Student: The target is a bacterial helix-turn-helix conjugative transposon-like domain-containing protein: MDKETAKKILEIMLTADGGCEFCVRELYLKFIKEFPEYAYLARKMYREEFNQELIIEELAKNHKRSRSCQ

The starting binder is an antibody Fv: VH: EVQLVESGGDLVKPGGSLKLSCAASGFTFSKAIMSWVRQTPDKRLEWVATILFSGLVKYYPDTVKGRFTISRDNAKNTLYLQMSSLKSEDTAMYYCTRDAKVNGYFTNSFGYWGQGTSVTVSS VL: NIMMTQSPSSLAVSAGEKVTMNCKSSQSLLNSGTGKNYLAWYQQKPGQSPKLLIYWASTRDSGVPDRFTGSGSGTDFTLTISSVQTEDLAVYYCHQGIYIYSHTFGGGTKLEIK

In silico complex, binder last:
């Protein structure tokens, strides 16, 4: 997979469920798991959109929980 | 102040080609989802094309797919619509639009509109 | 393709009267992931470009007067103007954007002031 295709996929994922950060985060983490060579691109695009660093591992369970995009 | 200014509308013959431009200012163009929407003479509104951030991802309705190409130049803050194989039913006012992103969410709505540029396809 | 039907096609009222117009979609506009109905309303005054009034079925865009109220969910939506002003003379369009790759407008409702 070339970089142009990776960027297309990541841009499509940025619009998931109205661009909900939780949904985009989950999609980007799955993308990185499958295509670790593009982890730098996914992190860059996530930071540019949300002004937050993409955390690859969840923090302690009592700190964060999964929730819907509402 | 958000501004969208379309240009390039003209009278063309069926089968002809035309390229529309939209100059954008007052916002970070590269972070905006941009679209073209047209209004036909009977006042109906019709979505024509949408383009994501870098210009790599593009969407079209079947009515124009294969004939129209949306593009953007983020260095020039300019949106384009290349039209080819024009038909009489493509006669319309063409509007440049930007998504109404609210509180970090894309609304998939057309939050800002230019003044439009008129395209007439006639023998 | 998602069809959008507006009614009535036109109406005329006196200033100060309440106006209700309807929009129906052929499919639900609710995204269960966001909890939002992707239904918008636009106002187009004579000689002007369309202007966004309402998004997510019921949220007023910035600067839109309180007399404009959007309501409904799923497939049935309503725009209400509680006390029509003379500057509200326009055509009103509903629009669905539940998917970023598919957009449909209703045929419009023309509002005239007697």
């Amino acid at each position: 997979m070339d970089k142009e295709t990776a960027k297309k996929i990541l841009e499509i994922m940025l619009t998931a469920d109205g661009g909900c950060e939780f949904c985009v985060r989950e999609l980007y983490l799955k993308f990185i798991k499958e295509f670790p060579e593009y982890a730098y691109l996914a992190r860059k695009m996530y930071r540019e959109e949300f002004n937050q660093e993409l955390i690859i591992e969840e923090l302690a369970k009592n700190h964060k929980r999964s929730r819907s995009c509402q | 102040e958000v501004q969208l200014v379309e240009s390039g509308g003209d009278l063309v013959k069926p089968g002809g080609s035309l390229k529309l431009s939209c100059a954008a200012s007052g916002f970070t163009f590269s972070k905006a989802i941009m679209s073209w929407v047209r209004q036909t003479p009977d006042k109906r509104l019709e979505w024509v094309a949408t383009i994501l951030f870098s210009g790599l991802v593009k969407y079209y309705p079947d009515t124009v797919k294969g004939r129209f190409t949306i593009s953007r130049d983020n260095a020039k803050n300019t949106l384009y619509l290349q039209m080819s194989s024009l038909k009489s039913e493509d006669t319309a006012m063409y509007y440049c639009t930007r998504d109404a992103k609210v509180n970090g969410y894309f609304t998939n709505s057309f939050g800002y509109w230019g003044q439009g540029t008129s395209v007439t396809v006639s023998s | 393709n998602i069809m959008m039907t507006q009614s009535p096609s036109s109406l005329a009222v006196s200033a100060g009267e309440k106006v209700t117009m309807n929009c129906k979609s052929s499919q639900s506009l609710l995204n269960s992931g966001t909890g939002k109905n992707y239904l918008a309303w636009y106002q187009q005054k004579p000689g002007q470009s369309p202007k966004l009034l309402i998004y997510w079925a019921s949220t007023r865009d910035s600067g839109v007067p309180d007399r404009f109220t959007g309501s409904g969910s799923g497939t049935d939506f309503t725009l209400t103007i509680s006390s029509v002003q003379t500057e509200d003379l326009a055509v009103y369009y509903c629009h669905q954007g539940i998917y970023i790759y598919s957009h449909t407008f209703g045929g419009g409702t023309k509002l005239e002031i007697k």

Where do they meet?

Tutor: Structures and binding effects here all come from computation, and none is measured. HC and LC mark the antibody's heavy and light chains, each numbered sequentially; unprefixed residues are the target's.

The second HC loop lies along the helix spanning E4 to T15, and HC S54 hydrogen-bonds to E11. The third HC loop covers G18 to C20, with HC K101 forming a salt bridge to E49. The light chain reaches T15 and D17.

Student: What happens in the first round, with HC L52Y and HC L56Y?

Tutor: The pair is predicted to diminish binding sharply. Originally, HC L52 rests on T15 and HC L56 on E4, K7 and K8. Tyrosines may crowd this helix, but the variant has no reliable pose to inspect.

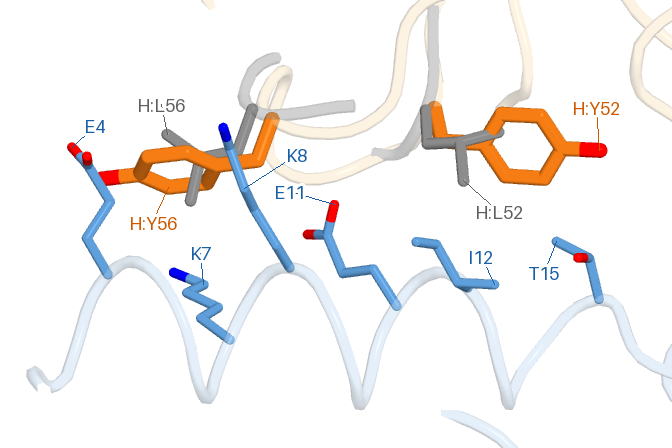
HC L52Y and HC L56Y are overlaid on the earlier pose near K7, K8 and T15, with old side chains gray, new ones orange and target residues blue. Here and below, any dashes link polar atoms that lie close in one sampled model; some don't hold up in repeat predictions, and the text doesn't count them.

Student: And HC K101I with HC G104Y?

Tutor: The calculation strongly disfavors them. Isoleucine cannot keep the salt bridge to E49, and tyrosine adds bulk where glycine grazes G18 and G19. Either could matter, as the new binding geometry is uncertain.

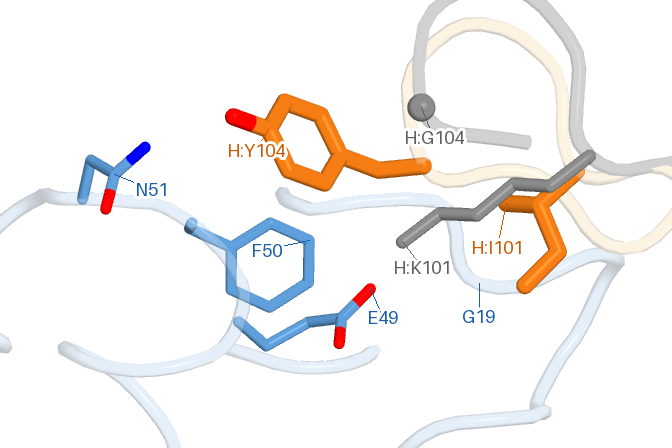
HC K101I and HC G104Y are superimposed on the earlier pose beside G19 and E49.

Student: What about HC Y105M and LC T34S?

Tutor: The modelled interaction gets stronger, making this the current lead. Methionine sits against C20 as tyrosine does, and serine keeps threonine's contact with D17. A flexible, nonpolar chain may fit cysteine better, but these unchanged contacts don't explain the gain.

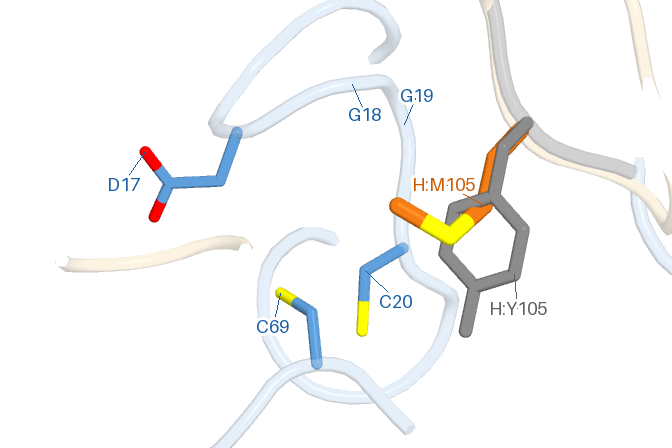
HC Y105M appears with G18, G19 and C20.

Student: How do HC V57W and LC I100H fare on top of that?

Tutor: They are disfavored by the calculation. Tryptophan keeps valine's contacts with K8 and I12, reaches E11 and hydrogen-bonds to the K8 backbone, while histidine stays on T15. However, HC L52 loses T15, so the additions may come at the expense of existing packing.

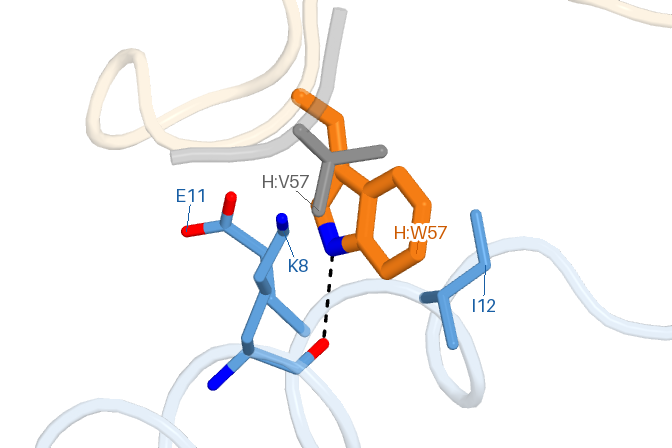
HC V57W is shown beside K8, E11 and I12.

Student: Suppose HC L52Y comes with HC L56I?

Tutor: Predicted binding falls steeply, with no dependable pose. Both leucines facing the helix are again replaced. The recurring tyrosine near T15 is a suspect, though isoleucine's different branching could also fit poorly against E4 and K7.

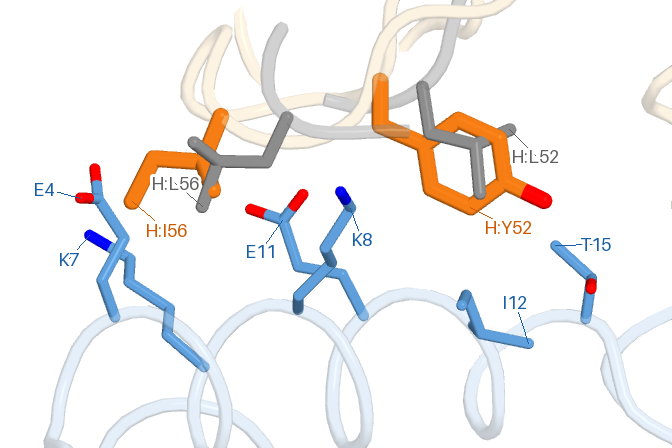
HC L52Y and HC L56I are drawn with E4, K7 and T15.

Student: What do LC S34I and LC I98L do?

Tutor: Modelled binding is essentially unchanged, so neither is kept. LC I34 retains D17 and adds C69, and HC M105 picks up G18, while LC position 98 makes no lasting contact either way. Extra contacts need not bring a benefit.

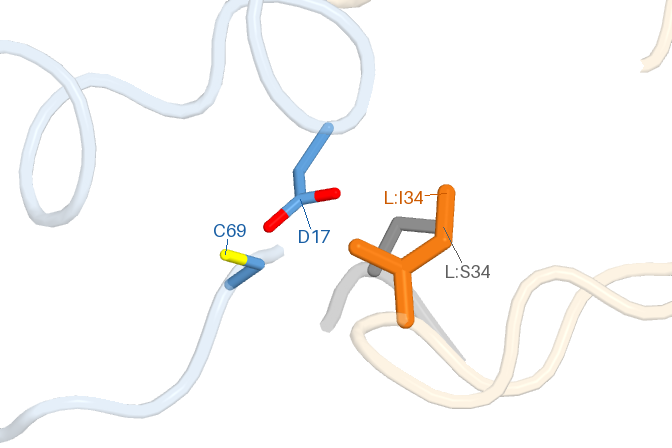
LC S34I appears beside D17 and C69.

Student: And HC L56Y with HC G104R?

Tutor: The modelled interaction gets much weaker, and its geometry is unresolved. Both replacements add bulk, one by E4 and K7, the other by G18, G19 and E49, so crowding is plausible.

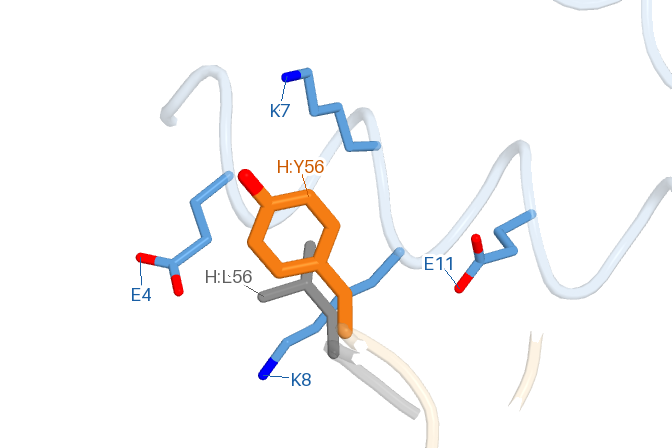
HC L56Y is shown with E4, K7 and K8.

Student: What follows from HC K31P, HC L52V and HC F53Q?

Tutor: They are heavily disfavored by the calculation. In the current lead, HC K31 hydrogen-bonds to the E48 backbone, HC L52 meets T15, and HC F53 covers E11, L14 and T15. No trustworthy pose emerges, but proline cannot donate that bond, and the other replacements offer less nonpolar surface.

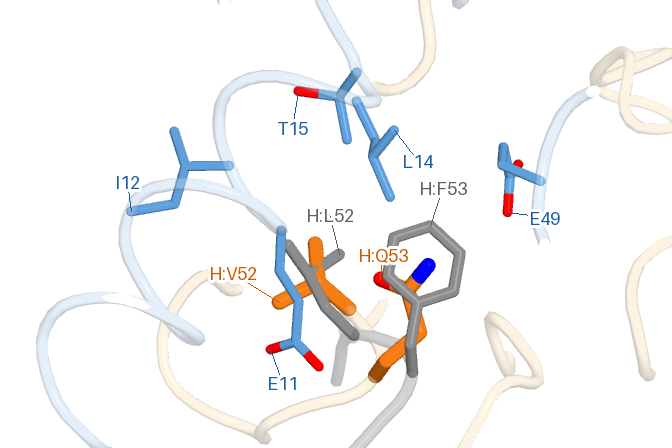
HC L52V and HC F53Q appear with E11, L14 and T15.

Student: How about HC F53V, HC S54L and LC Y38G?

Tutor: This set is predicted to diminish binding. Valine loses phenylalanine's packing, and leucine trades serine's side-chain hydrogen bond for contact with E11 and M45. Glycine gives up tyrosine's faint touch on D17 and G18, while LC N31 and LC S34 both release D17. New backbone hydrogen bonds to E11 apparently don't compensate.

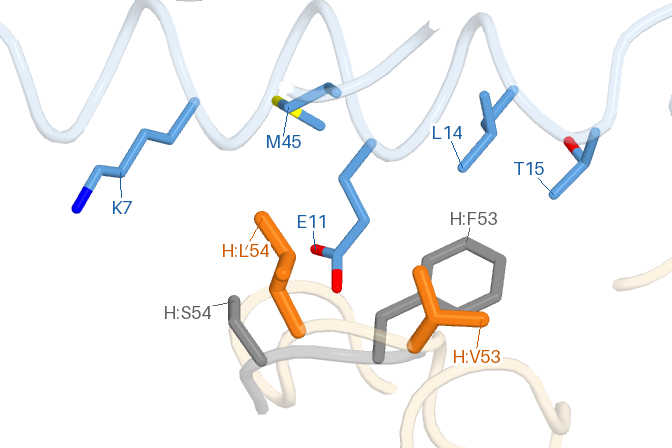
HC F53V and HC S54L are drawn beside E11, L14, T15 and M45.

Student: What of HC F106Y, LC S34I and LC Y101D?

Tutor: Together they are predicted to boost binding, and all enter the current lead. HC Y106 preserves phenylalanine's packing and backbone hydrogen bond with G18, while its hydroxyl bonds to E49. LC I34 adds C69 and a backbone hydrogen bond to Q70, HC L52 gains E11, and LC position 101 stays unengaged. A hydroxyl suits E49's carboxylate and may explain the gain, though it isn't tested alone.

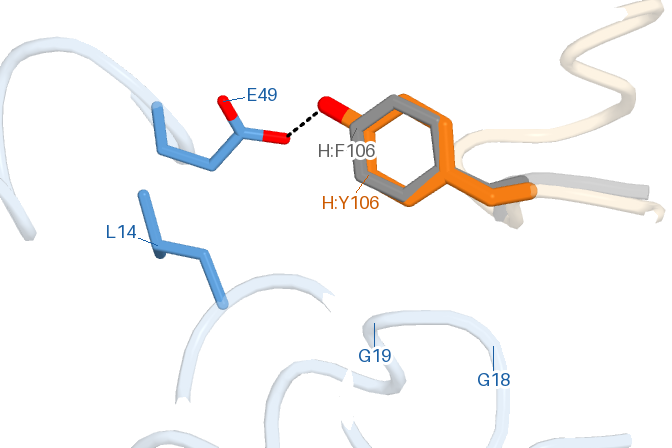
HC F106Y is shown with G18 and E49.

Student: And HC F53I, HC V57P and LC Y38R?

Tutor: Computed binding is far weaker, without a credible pose. The ring against L14 and T15 disappears, proline may distort the loop where valine meets K8 and I12, and arginine brings charge near D17. Their effects can't be separated.

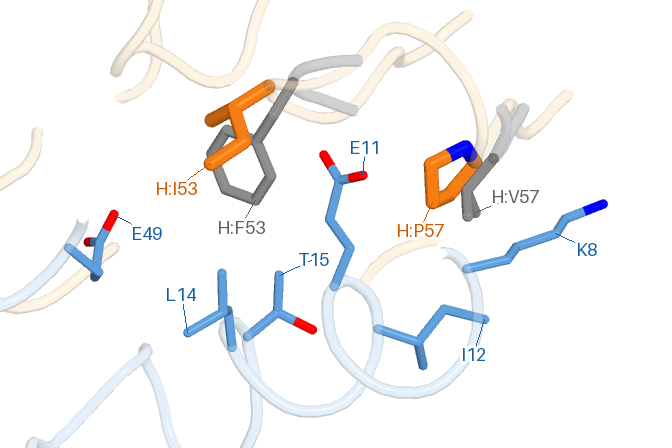
HC F53I and HC V57P appear with K8, I12, L14 and T15.

Student: What comes of LC G33S with LC T59S?

Tutor: The calculation favors them, and both carry forward. LC S33 brushes D17, where glycine has no stable contact, LC position 59 remains off the interface, and LC I34 loses its bond to Q70. These contacts leave the improvement unexplained.

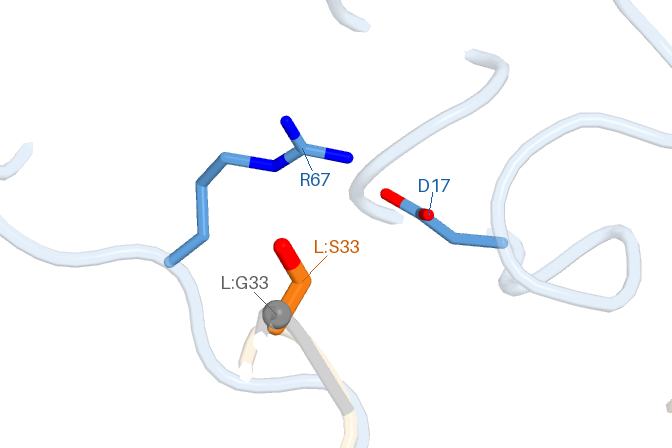
LC G33S is drawn near D17 and R67.

Student: How does a round with HC Y59N and HC M105D go?

Tutor: The modelled interaction weakens greatly, leaving no clear pose. HC Y59 only skims I12, whereas HC M105 lies against C20. Aspartate might be costly because it puts a charge where uncharged tyrosine and methionine both fit.

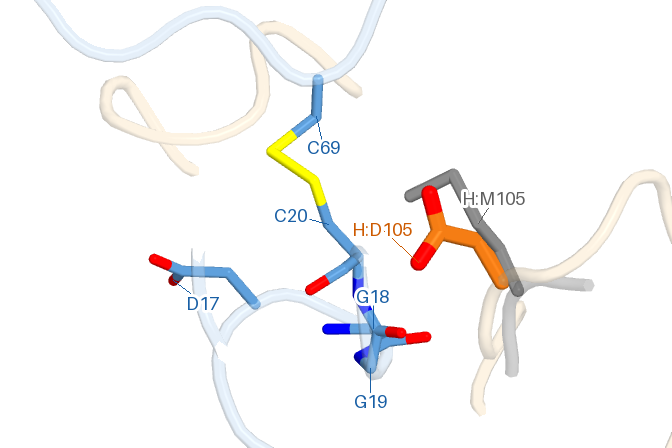
HC M105D is overlaid on the earlier pose near D17 and C20.

Student: And HC Y106T with LC Y38N?

Tutor: They are predicted to diminish binding severely. Threonine probably can't both cover G18 and reach E49, and asparagine removes a ring bordering D17 and G18. The new arrangement is too uncertain to confirm this.

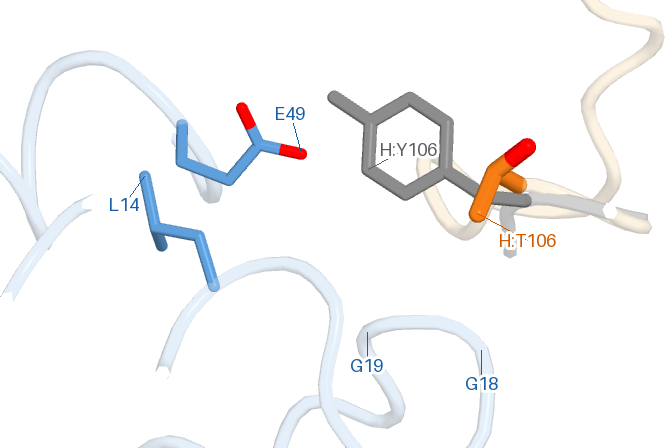
HC Y106T is placed on the earlier pose beside G18 and E49.

Student: What about HC L56V and HC G104A?

Tutor: The calculation disfavors them by a wide margin and settles on no pose. Valine has less reach toward E4, K7 and K8. Alanine may crowd G18 and G19 or resist a backbone shape that glycine allows.

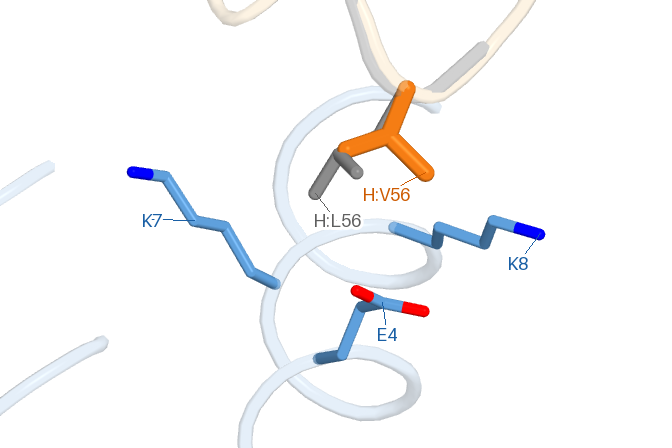
HC L56V is superimposed on the earlier pose with E4, K7 and K8.

Student: What happens with LC Y38F, LC I98L and LC Y99H?

Tutor: The modelled interaction gets stronger, and this becomes the current lead. Without the hydroxyl, LC F38 still grazes G18 but no longer D17. The other positions have no persistent contact before or after, so the benefit may be indirect, perhaps through loop shape.

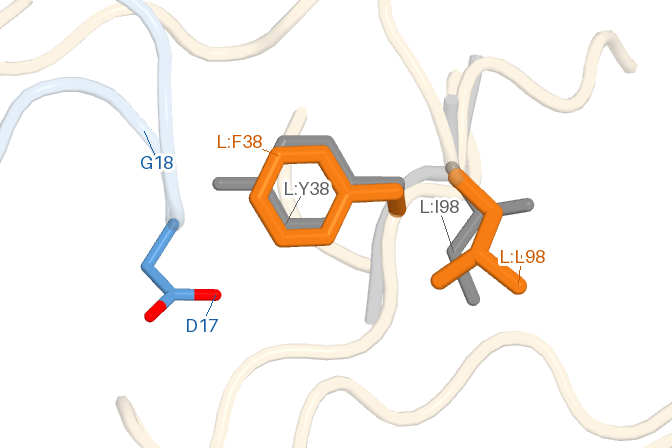
LC Y38F and LC I98L appear with D17 and G18.

Student: And HC F53N, HC S54K and HC L56F?

Tutor: Expected binding drops sharply, and no convincing pose remains. The replacements remove the ring over L14 and T15 and the hydroxyl bonded to E11, while adding bulk beside K7 and K8. Any of these could contribute.

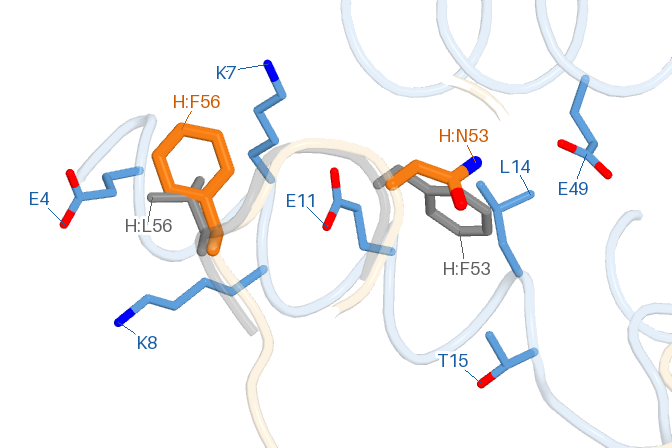
HC F53N and HC L56F are overlaid on the earlier pose near K7, E11 and L14.

Student: Which design comes out best overall?

Tutor: The current lead, which is predicted to bind far better than the start. It carries HC Y105M and HC F106Y, plus LC G33S, LC T34I (by way of serine), LC Y38F, LC T59S, LC I98L, LC Y99H and LC Y101D.

Its sequence is: VH: EVQLVESGGDLVKPGGSLKLSCAASGFTFSKAIMSWVRQTPDKRLEWVATILFSGLVKYYPDTVKGRFTISRDNAKNTLYLQMSSLKSEDTAMYYCTRDAKVNGMYTNSFGYWGQGTSVTVSS VL: NIMMTQSPSSLAVSAGEKVTMNCKSSQSLLNSSIGKNFLAWYQQKPGQSPKLLIYWASSRDSGVPDRFTGSGSGTDFTLTISSVQTEDLAVYYCHQGLHIDSHTFGGGTKLEIK

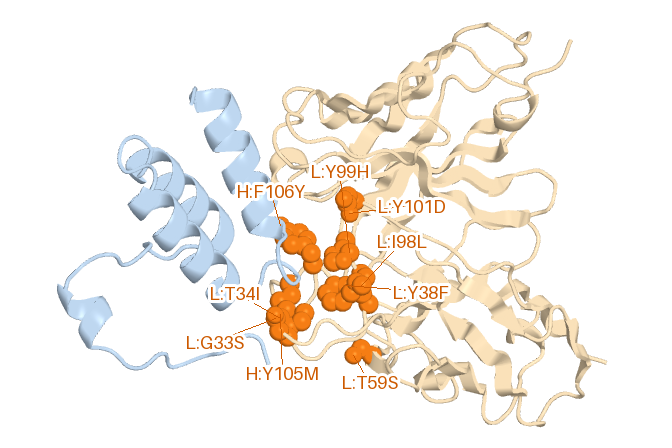
The final complex shows the target in pale blue and the binder in pale orange, with side chains changed from the start as orange spheres.

Student: So what does this target want from a binder?

Tutor: Along the helix from E4 to T15, the predictions favor nonpolar packing by HC L52, HC F53, HC L56 and HC V57, with the small hydroxyl of HC S54 bonding to E11. At E49, they favor the positive charge of HC K101 and the hydroxyl of HC Y106, whose ring and backbone also hold G18. Around the target's loops, they favor flexible, uncharged HC M105 on C20, polar LC N31 bonding to D17, and LC I34 against D17 and C69.

They disfavor combinations that reshape the helix-facing residues, enlarge HC G104, remove the partners of E49 or put a negative charge beside C20. Because replacements always come in groups, each single-position preference is an inference. The predicted gains come with leaving the second HC loop intact while adjusting the third HC loop and the light chain.